Client: The target is a putative thioesterase from Pseudomonadota.

Target sequence: MSRLPPSGRSRFVAFMELQTRWEDNDIYGHMNNVVHYKLFDTAVNQWLIEAGLLDPLNGSMIGLVVETGCRYHAEAAFPDRISAGIAVERLGGSSVTYEIGLYRNEAQKAFADGRFVHVYVDKATRRPVALPELWREKLAEICR

Starting binder: SVVKEFIAFVYEYISNKGLDPEEYFAENPDLGELIAAAEKDGDEEGYFEMIDDMLDVLEKDPDAMEAFLKRFA

Predicted complex (target, then binder):
Amino acid sequence: MSRLPPSGRSRFVAFMELQTRWEDNDIYGHMNNVVHYKLFDTAVNQWLIEAGLLDPLNGSMIGLVVETGCRYHAEAAFPDRISAGIAVERLGGSSVTYEIGLYRNEAQKAFADGRFVHVYVDKATRRPVALPELWREKLAEICR
Amino acid sequence: SVVKEFIAFVYEYISNKGLDPEEYFAENPDLGELIAAAEKDGDEEGYFEMIDDMLDVLEKDPDAMEAFLKRFA
Repeated sequence: MSRLPPSGRSRFVAFMELQTRWEDNDIYGHMNNVVHYKLFDTAVNQWLIEAGLLDPLNGSMIGLVVETGCRYHAEAAFPDRISAGIAVERLGGSSVTYEIGLYRNEAQKAFADGRFVHVYVDKATRRPVALPELWREKLAEICR
Repeated sequence: SVVKEFIAFVYEYISNKGLDPEEYFAENPDLGELIAAAEKDGDEEGYFEMIDDMLDVLEKDPDAMEAFLKRFA
């Protein structure tokens, strides 16, 4: 079986602009997987905040990451500009599977892409909660 | 591997419900086919589909979902 190629930009519905930092570079002058994970996580949460869904200070609902599956295709480094494509692959009752592709500069193929499963829970009890209707409406706009 | 841990959780869920795995997968054939591919052929490419299918089940069972989250989140 052949491997899927790096994701193209057309796979994603929304794009978030992210920045790299000097500290993102390791001693070899490139990012490692820890930085990739931070960029993926930032892309999802930044989209949620900008959509008016996530309130990190006052909200009673949090997303727990239950699985990540990432592929790493090429190197990236500070001071590359990062464009993060995001789409919802599956919208459940309390869970969301996001797909994310990271693009450096003008590249049309992702240098890293992956899937991320979040389950949303009550912050105090950690029990799953049904996604509010506004969440469902906004997430549906980026469903693929 | 995390895939094997997930499959073990699925069997534990079935057992905790007092269900027979053969009957369970007959009623949930997509999940059964993905697990069989991983167990019999070593084909773990369907792992995220396994998670998605199981989450459909777990969303209807908050106690099981809580147990899942303690293990995998």

Consultant: Every structure and outcome here is a computed prediction, not a laboratory measurement.

Client: The first candidate makes two binder edits, E66D and A73M. E66 forms a salt bridge with target R127, and A73 rests against target L64. Would binding change?

Consultant: Yes, it is predicted to weaken, and the binder's placement becomes uncertain. The shorter aspartate may struggle to reach R127, or methionine may fit poorly. The starting design remains the template.

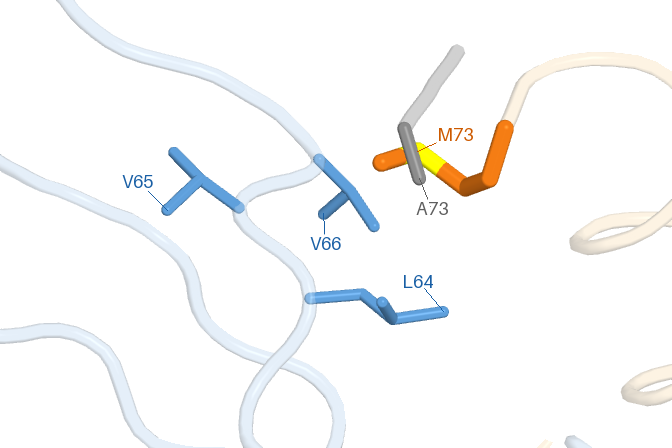
A73M beside target L64, V65 and V66, with the old side chain gray, the new one orange and the target blue. The close-ups each come from a single predicted structure, whose polar contacts are dashed; only those that persist from model to model count as bonds in the text.

Client: How would you rate D52N with L69R? D52 touches target R90 and hydrogen-bonds to target T97, near the like-charged E89. L69 lies against target L64 and V119.

Consultant: Far worse, with no dependable predicted arrangement. I suspect arginine, which brings charge to a hydrophobic patch, though the edits aren't separated.

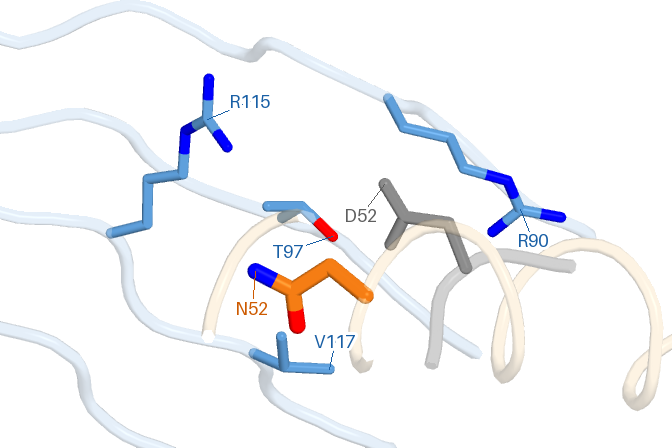
D52N overlaid on the template's pose, near target R90 and T97.

Client: Do P62Q, M65S and F68Y destabilize the complex? P62 grazes target R127 and P128, M65 covers target V119 and P128, and F68 meets target V66.

Consultant: Yes, predicted stability falls sharply, and the docking is unresolved. Serine probably leaves methionine's hydrophobic space empty, while losing proline could alter the start of helix 5.

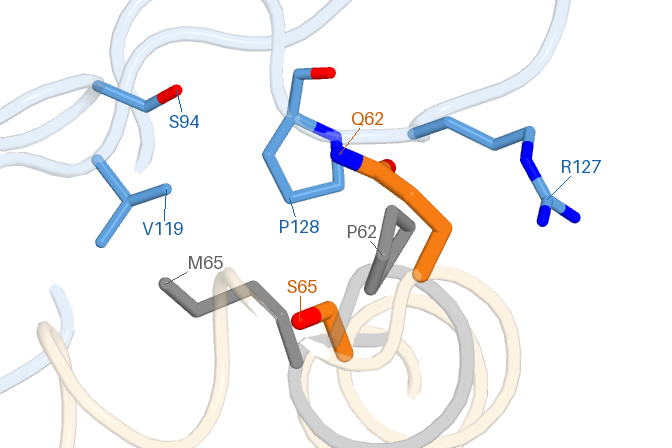
M65S and P62Q near target V119, R127 and P128.

Client: Would F48H, E59T and P62Y alter binding? F48 lies across target E67, T68, G69, R115 and V117. E59 hydrogen-bonds to the target's G93–S95 backbone and S95 side chain. P62 skims target R127 and P128.

Consultant: Yes, predicted binding is much weaker, with no trustworthy placement. Histidine offers less hydrophobic surface, and threonine is probably too short for glutamate's hydrogen bonds.

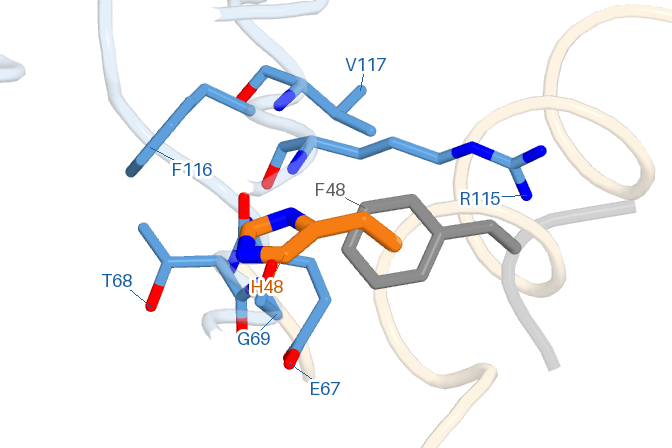
F48H overlaid on the template's pose, near target E67, R115 and V117.

Client: What is your verdict on K40E with A73Q? Loop residue K40 has no lasting target contact, and the terminal A73 touches target L64.

Consultant: Better in the prediction, so this becomes the template. Q73 hydrogen-bonds to target R126, and binder E66 settles against R127, while F48 loses target T68. E40 makes no steady contact, but its negative charge might suit this arginine-rich face. Either edit could be responsible.

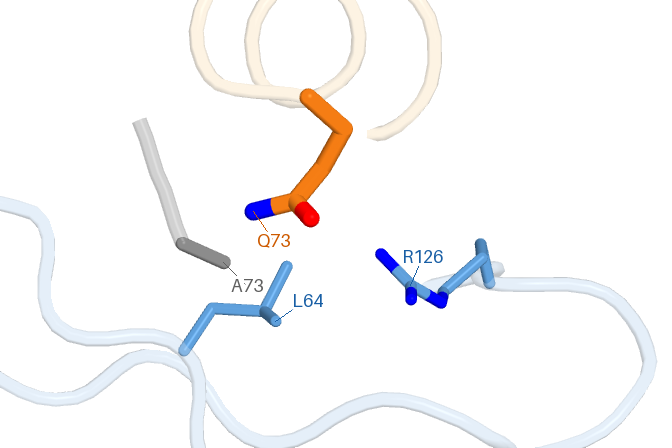
A73Q near target L64 and R126, with the old binder overlaid on the new pose.

Client: Do F25Y, F48W and I51V make association less stable? F25 has no steady contact. F48 and I51 both touch target E67 and V117, and F48 also reaches G69 and R115.

Consultant: No, it is predicted to become more stable, and all three carry forward. W48 spans target E67, T68, G69 and R115, V51 only brushes V117, and Y25 stays clear. Binder E44 gains a salt bridge with target R71, and L55 meets target S95. Plausibly, the broad indole covers the strand better while the smaller valine makes room.

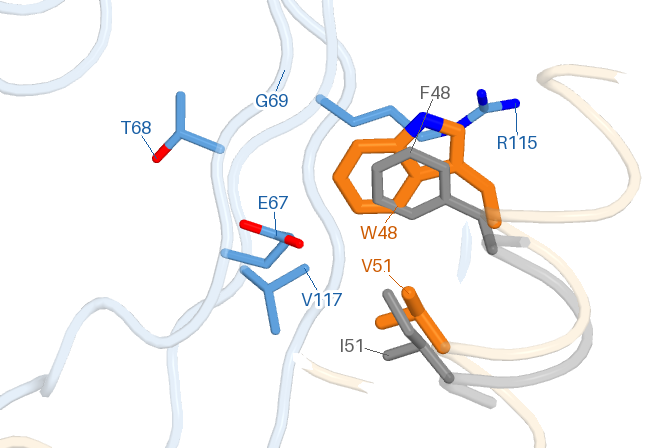
F48W and I51V against target E67, T68, G69, R115 and V117.

Client: Would E5D with W48F bind differently? E5 makes no regular contact, while W48 covers target E67 through G69 and R115.

Consultant: Yes, far more weakly, by prediction. F48 keeps only R115, and D5 stays off the target. Binder E44 and E45 lose their bridges to target R71 and R115, and binder D52 pairs with R115 instead. Phenylalanine served earlier alongside I51, so it may be too small alongside V51, though E5D could contribute.

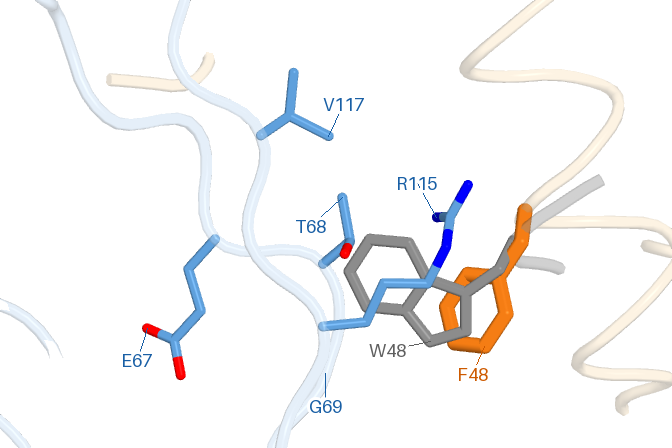
W48F beside target E67, T68, G69 and R115.

Client: How do E44D and Y47W rate? E44 bridges to target R71, and Y47 leans on and hydrogen-bonds to target E67.

Consultant: Predicted to be far worse. D44 loses its contact, and W47 touches E67 without the hydrogen bond. Binder D52 again replaces E45 at target R115. Glutamate's reach and tyrosine's hydroxyl may both matter.

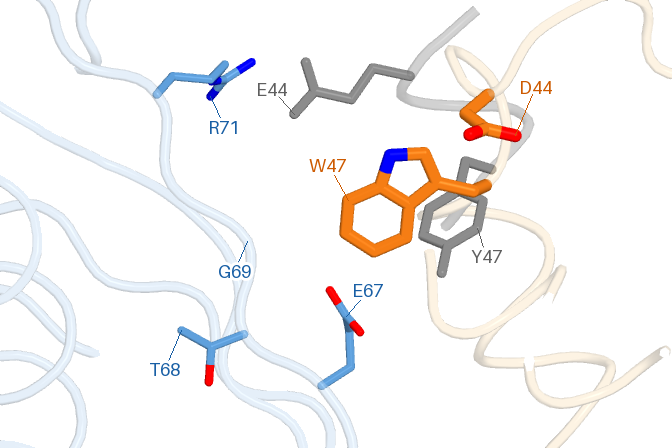
Y47W and E44D near target E67 and R71.

Client: Do P62I and D63K loosen the association? P62 lightly contacts target R127 and P128, and D63 forms a salt bridge with R127.

Consultant: Yes, greatly in the model, which finds no convincing fit. Lysine likely turns attraction to R127 into repulsion, and removing proline may disturb the helix start.

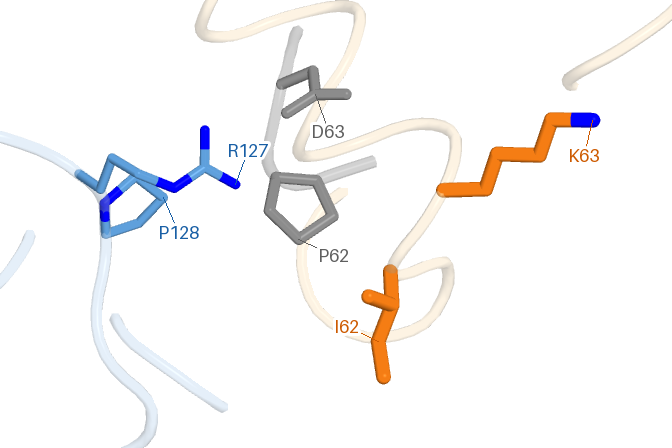
P62I and D63K overlaid on the template's pose, near target R127 and P128.

Client: Would D52S, L69M and Q73H change binding? D52 contacts target R90 and T97, L69 sits on target L64 and V119, and Q73 now just grazes target R126.

Consultant: No, predicted binding is essentially unchanged, so the template stays. S52 only skims R90. M69 keeps both contacts and adds target V66, while H73 touches target L64 and V65 and hydrogen-bonds to the V65 backbone. Methionine seems to preserve the hydrophobic fit, and D52 looks dispensable here, although gains and losses could cancel.

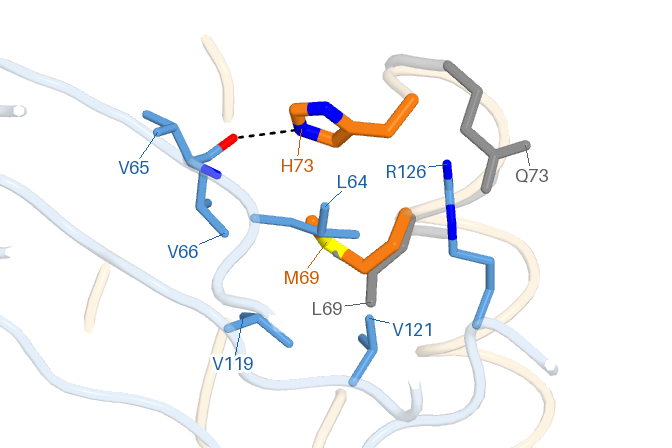
L69M and Q73H near target L64, V65, V66 and V119.

Client: Where do E44Y and D56Y fall? E44 pairs with target R71, and D56 with target R90.

Consultant: Far worse, as modelled. Neither tyrosine holds a target contact. Binder V2 and W48 lose target E67, and E45 loses target R115, despite new contacts from binder D52 and F68. These arginines apparently favor acidic partners over neutral rings.

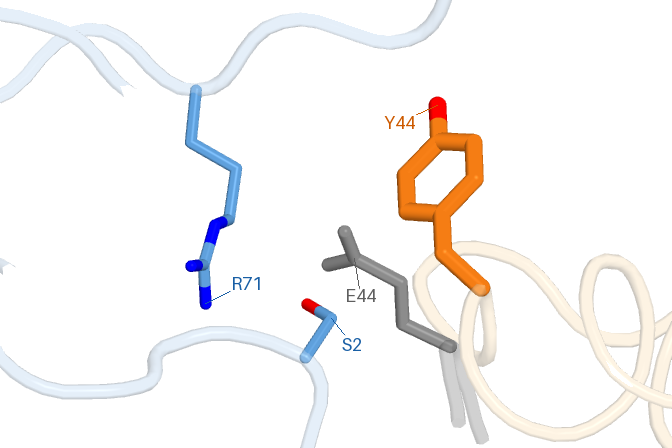
E44Y near target S2 and R71.

Client: Is the complex less stable with D52F and L55Y? D52 touches target R90 and T97, and L55 nestles against target R90 and S95.

Consultant: Yes, the predicted loss is large, and no clear binding geometry emerges. Two aromatic rings may crowd the place where helix 4 meets the target's sheet.

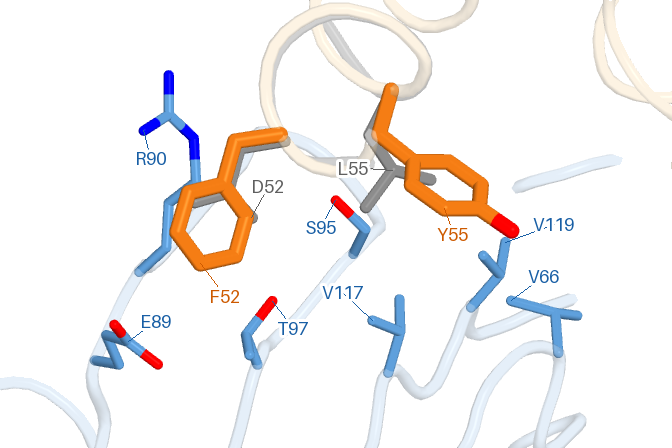
L55Y and D52F near target R90, S95, T97 and V117.

Client: Would W48Y and E59L affect binding? W48 covers target E67 through G69 and R115. E59 now bridges to target R90 besides hydrogen-bonding to G93 through S95.

Consultant: Yes, binding is predicted to be much weaker, with the orientation in doubt. Leucine can make none of those polar interactions, and tyrosine may cover less than tryptophan.

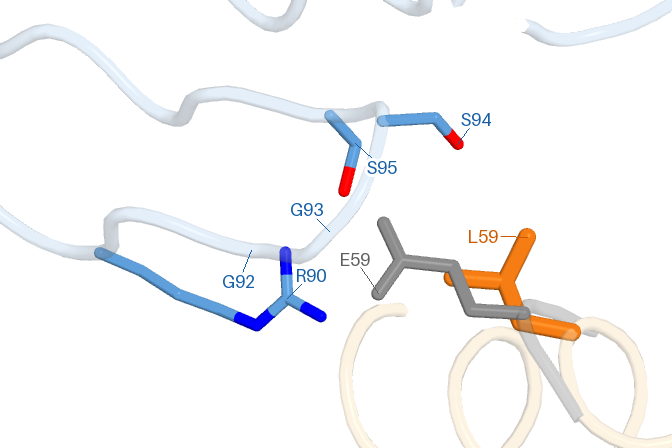
E59L overlaid on the template's pose, near target R90, G93, S94 and S95.

Client: How would you class L55Y with Q73F? L55 contacts target R90 and S95, and Q73 brushes target R126.

Consultant: Far worse, without a reliable modelled position. Both candidates containing L55Y fare badly, suggesting limited room there, but neither isolates it.

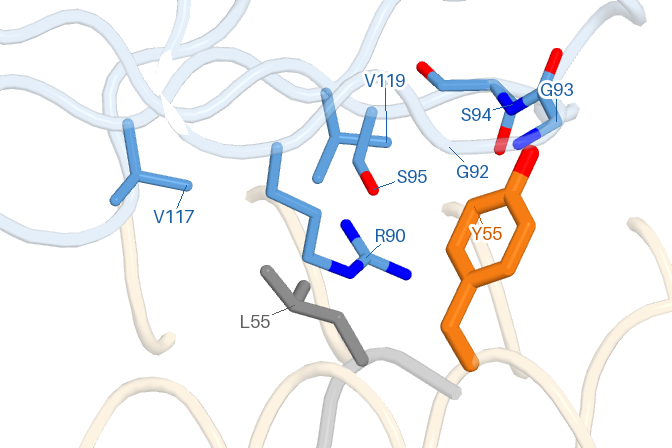
L55Y overlaid on the template's pose, near target R90, S95 and V117.

Client: Do S15E and F72Q reduce stability? Neither S15, in helix 1, nor F72, in helix 5, touches the target consistently.

Consultant: No, predicted association is more stable, making this the template. Neither new residue contacts the target steadily. Binder L55 gains target V117, while D52 loses its hydrogen bond to target T97. The contacts don't explain the improvement; overall charge or helix packing might.

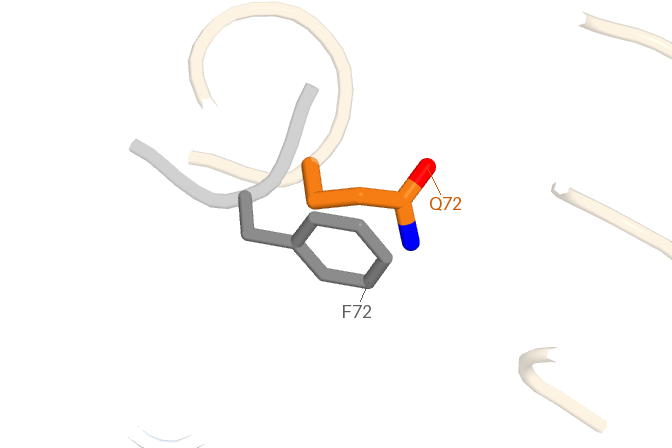
F72Q, with no target residue close enough to be drawn.

Client: Would D56R, E59L and E66I shift binding? D56 and E59 bridge to target R90, E59 also binds the target's G93–S95 turn, and E66 pairs with target R127.

Consultant: Yes, predicted binding is far weaker, and the model cannot place the binder with confidence. The edits remove three acidic partners and probably set a positive charge against R90. The template stays.

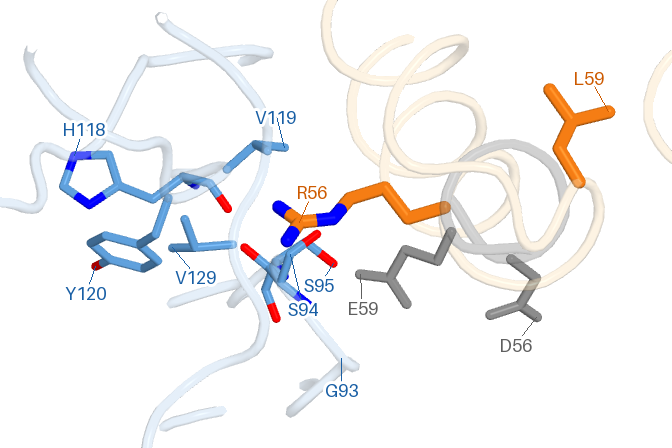
E59L and D56R overlaid on the template's pose, near target G93, S94 and S95.

Client: Which design is best overall?

Consultant: The one carrying S15E, F25Y, K40E, F48W, I51V, F72Q and A73Q. Its modelled interface is confident, and it is predicted to bind far better than the start.

Final binder: SVVKEFIAFVYEYIENKGLDPEEYYAENPDLGELIAAAEEDGDEEGYWEMVDDMLDVLEKDPDAMEAFLKRQQ

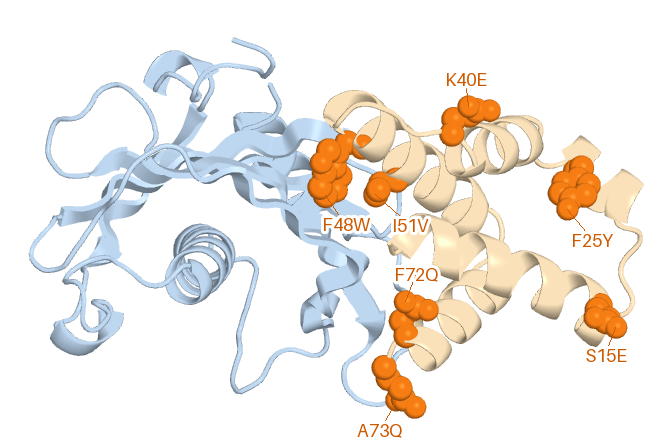
The final complex, with the target pale blue, the binder pale orange and the changed side chains as orange spheres.

Client: What does this target want from a binder?

Consultant: The predictions favor hydrophobic contacts on its sheet, ringed by acids facing its arginines. Binder W48 covers target E67 through G69 and R115, with Y47 hydrogen-bonding to E67. Binder L55 fits against target R90, S95 and V117. Binder M65 and a leucine or methionine at 69 cover the target's L64, V119 and P128 patch.

Around these, binder E44 faces target R71, E45 faces R115, D56 and E59 face R90, and E66 faces R127. E59 looks especially valuable because it also hydrogen-bonds to the target's G93–S95 turn.

The predictions disfavor shortening, neutralizing or reversing those acids, shrinking W48, adding aromatic bulk at 55, putting polar side chains at 65 or 69, and replacing P62 or D63. Since every candidate combines edits, these single-position preferences remain inferences.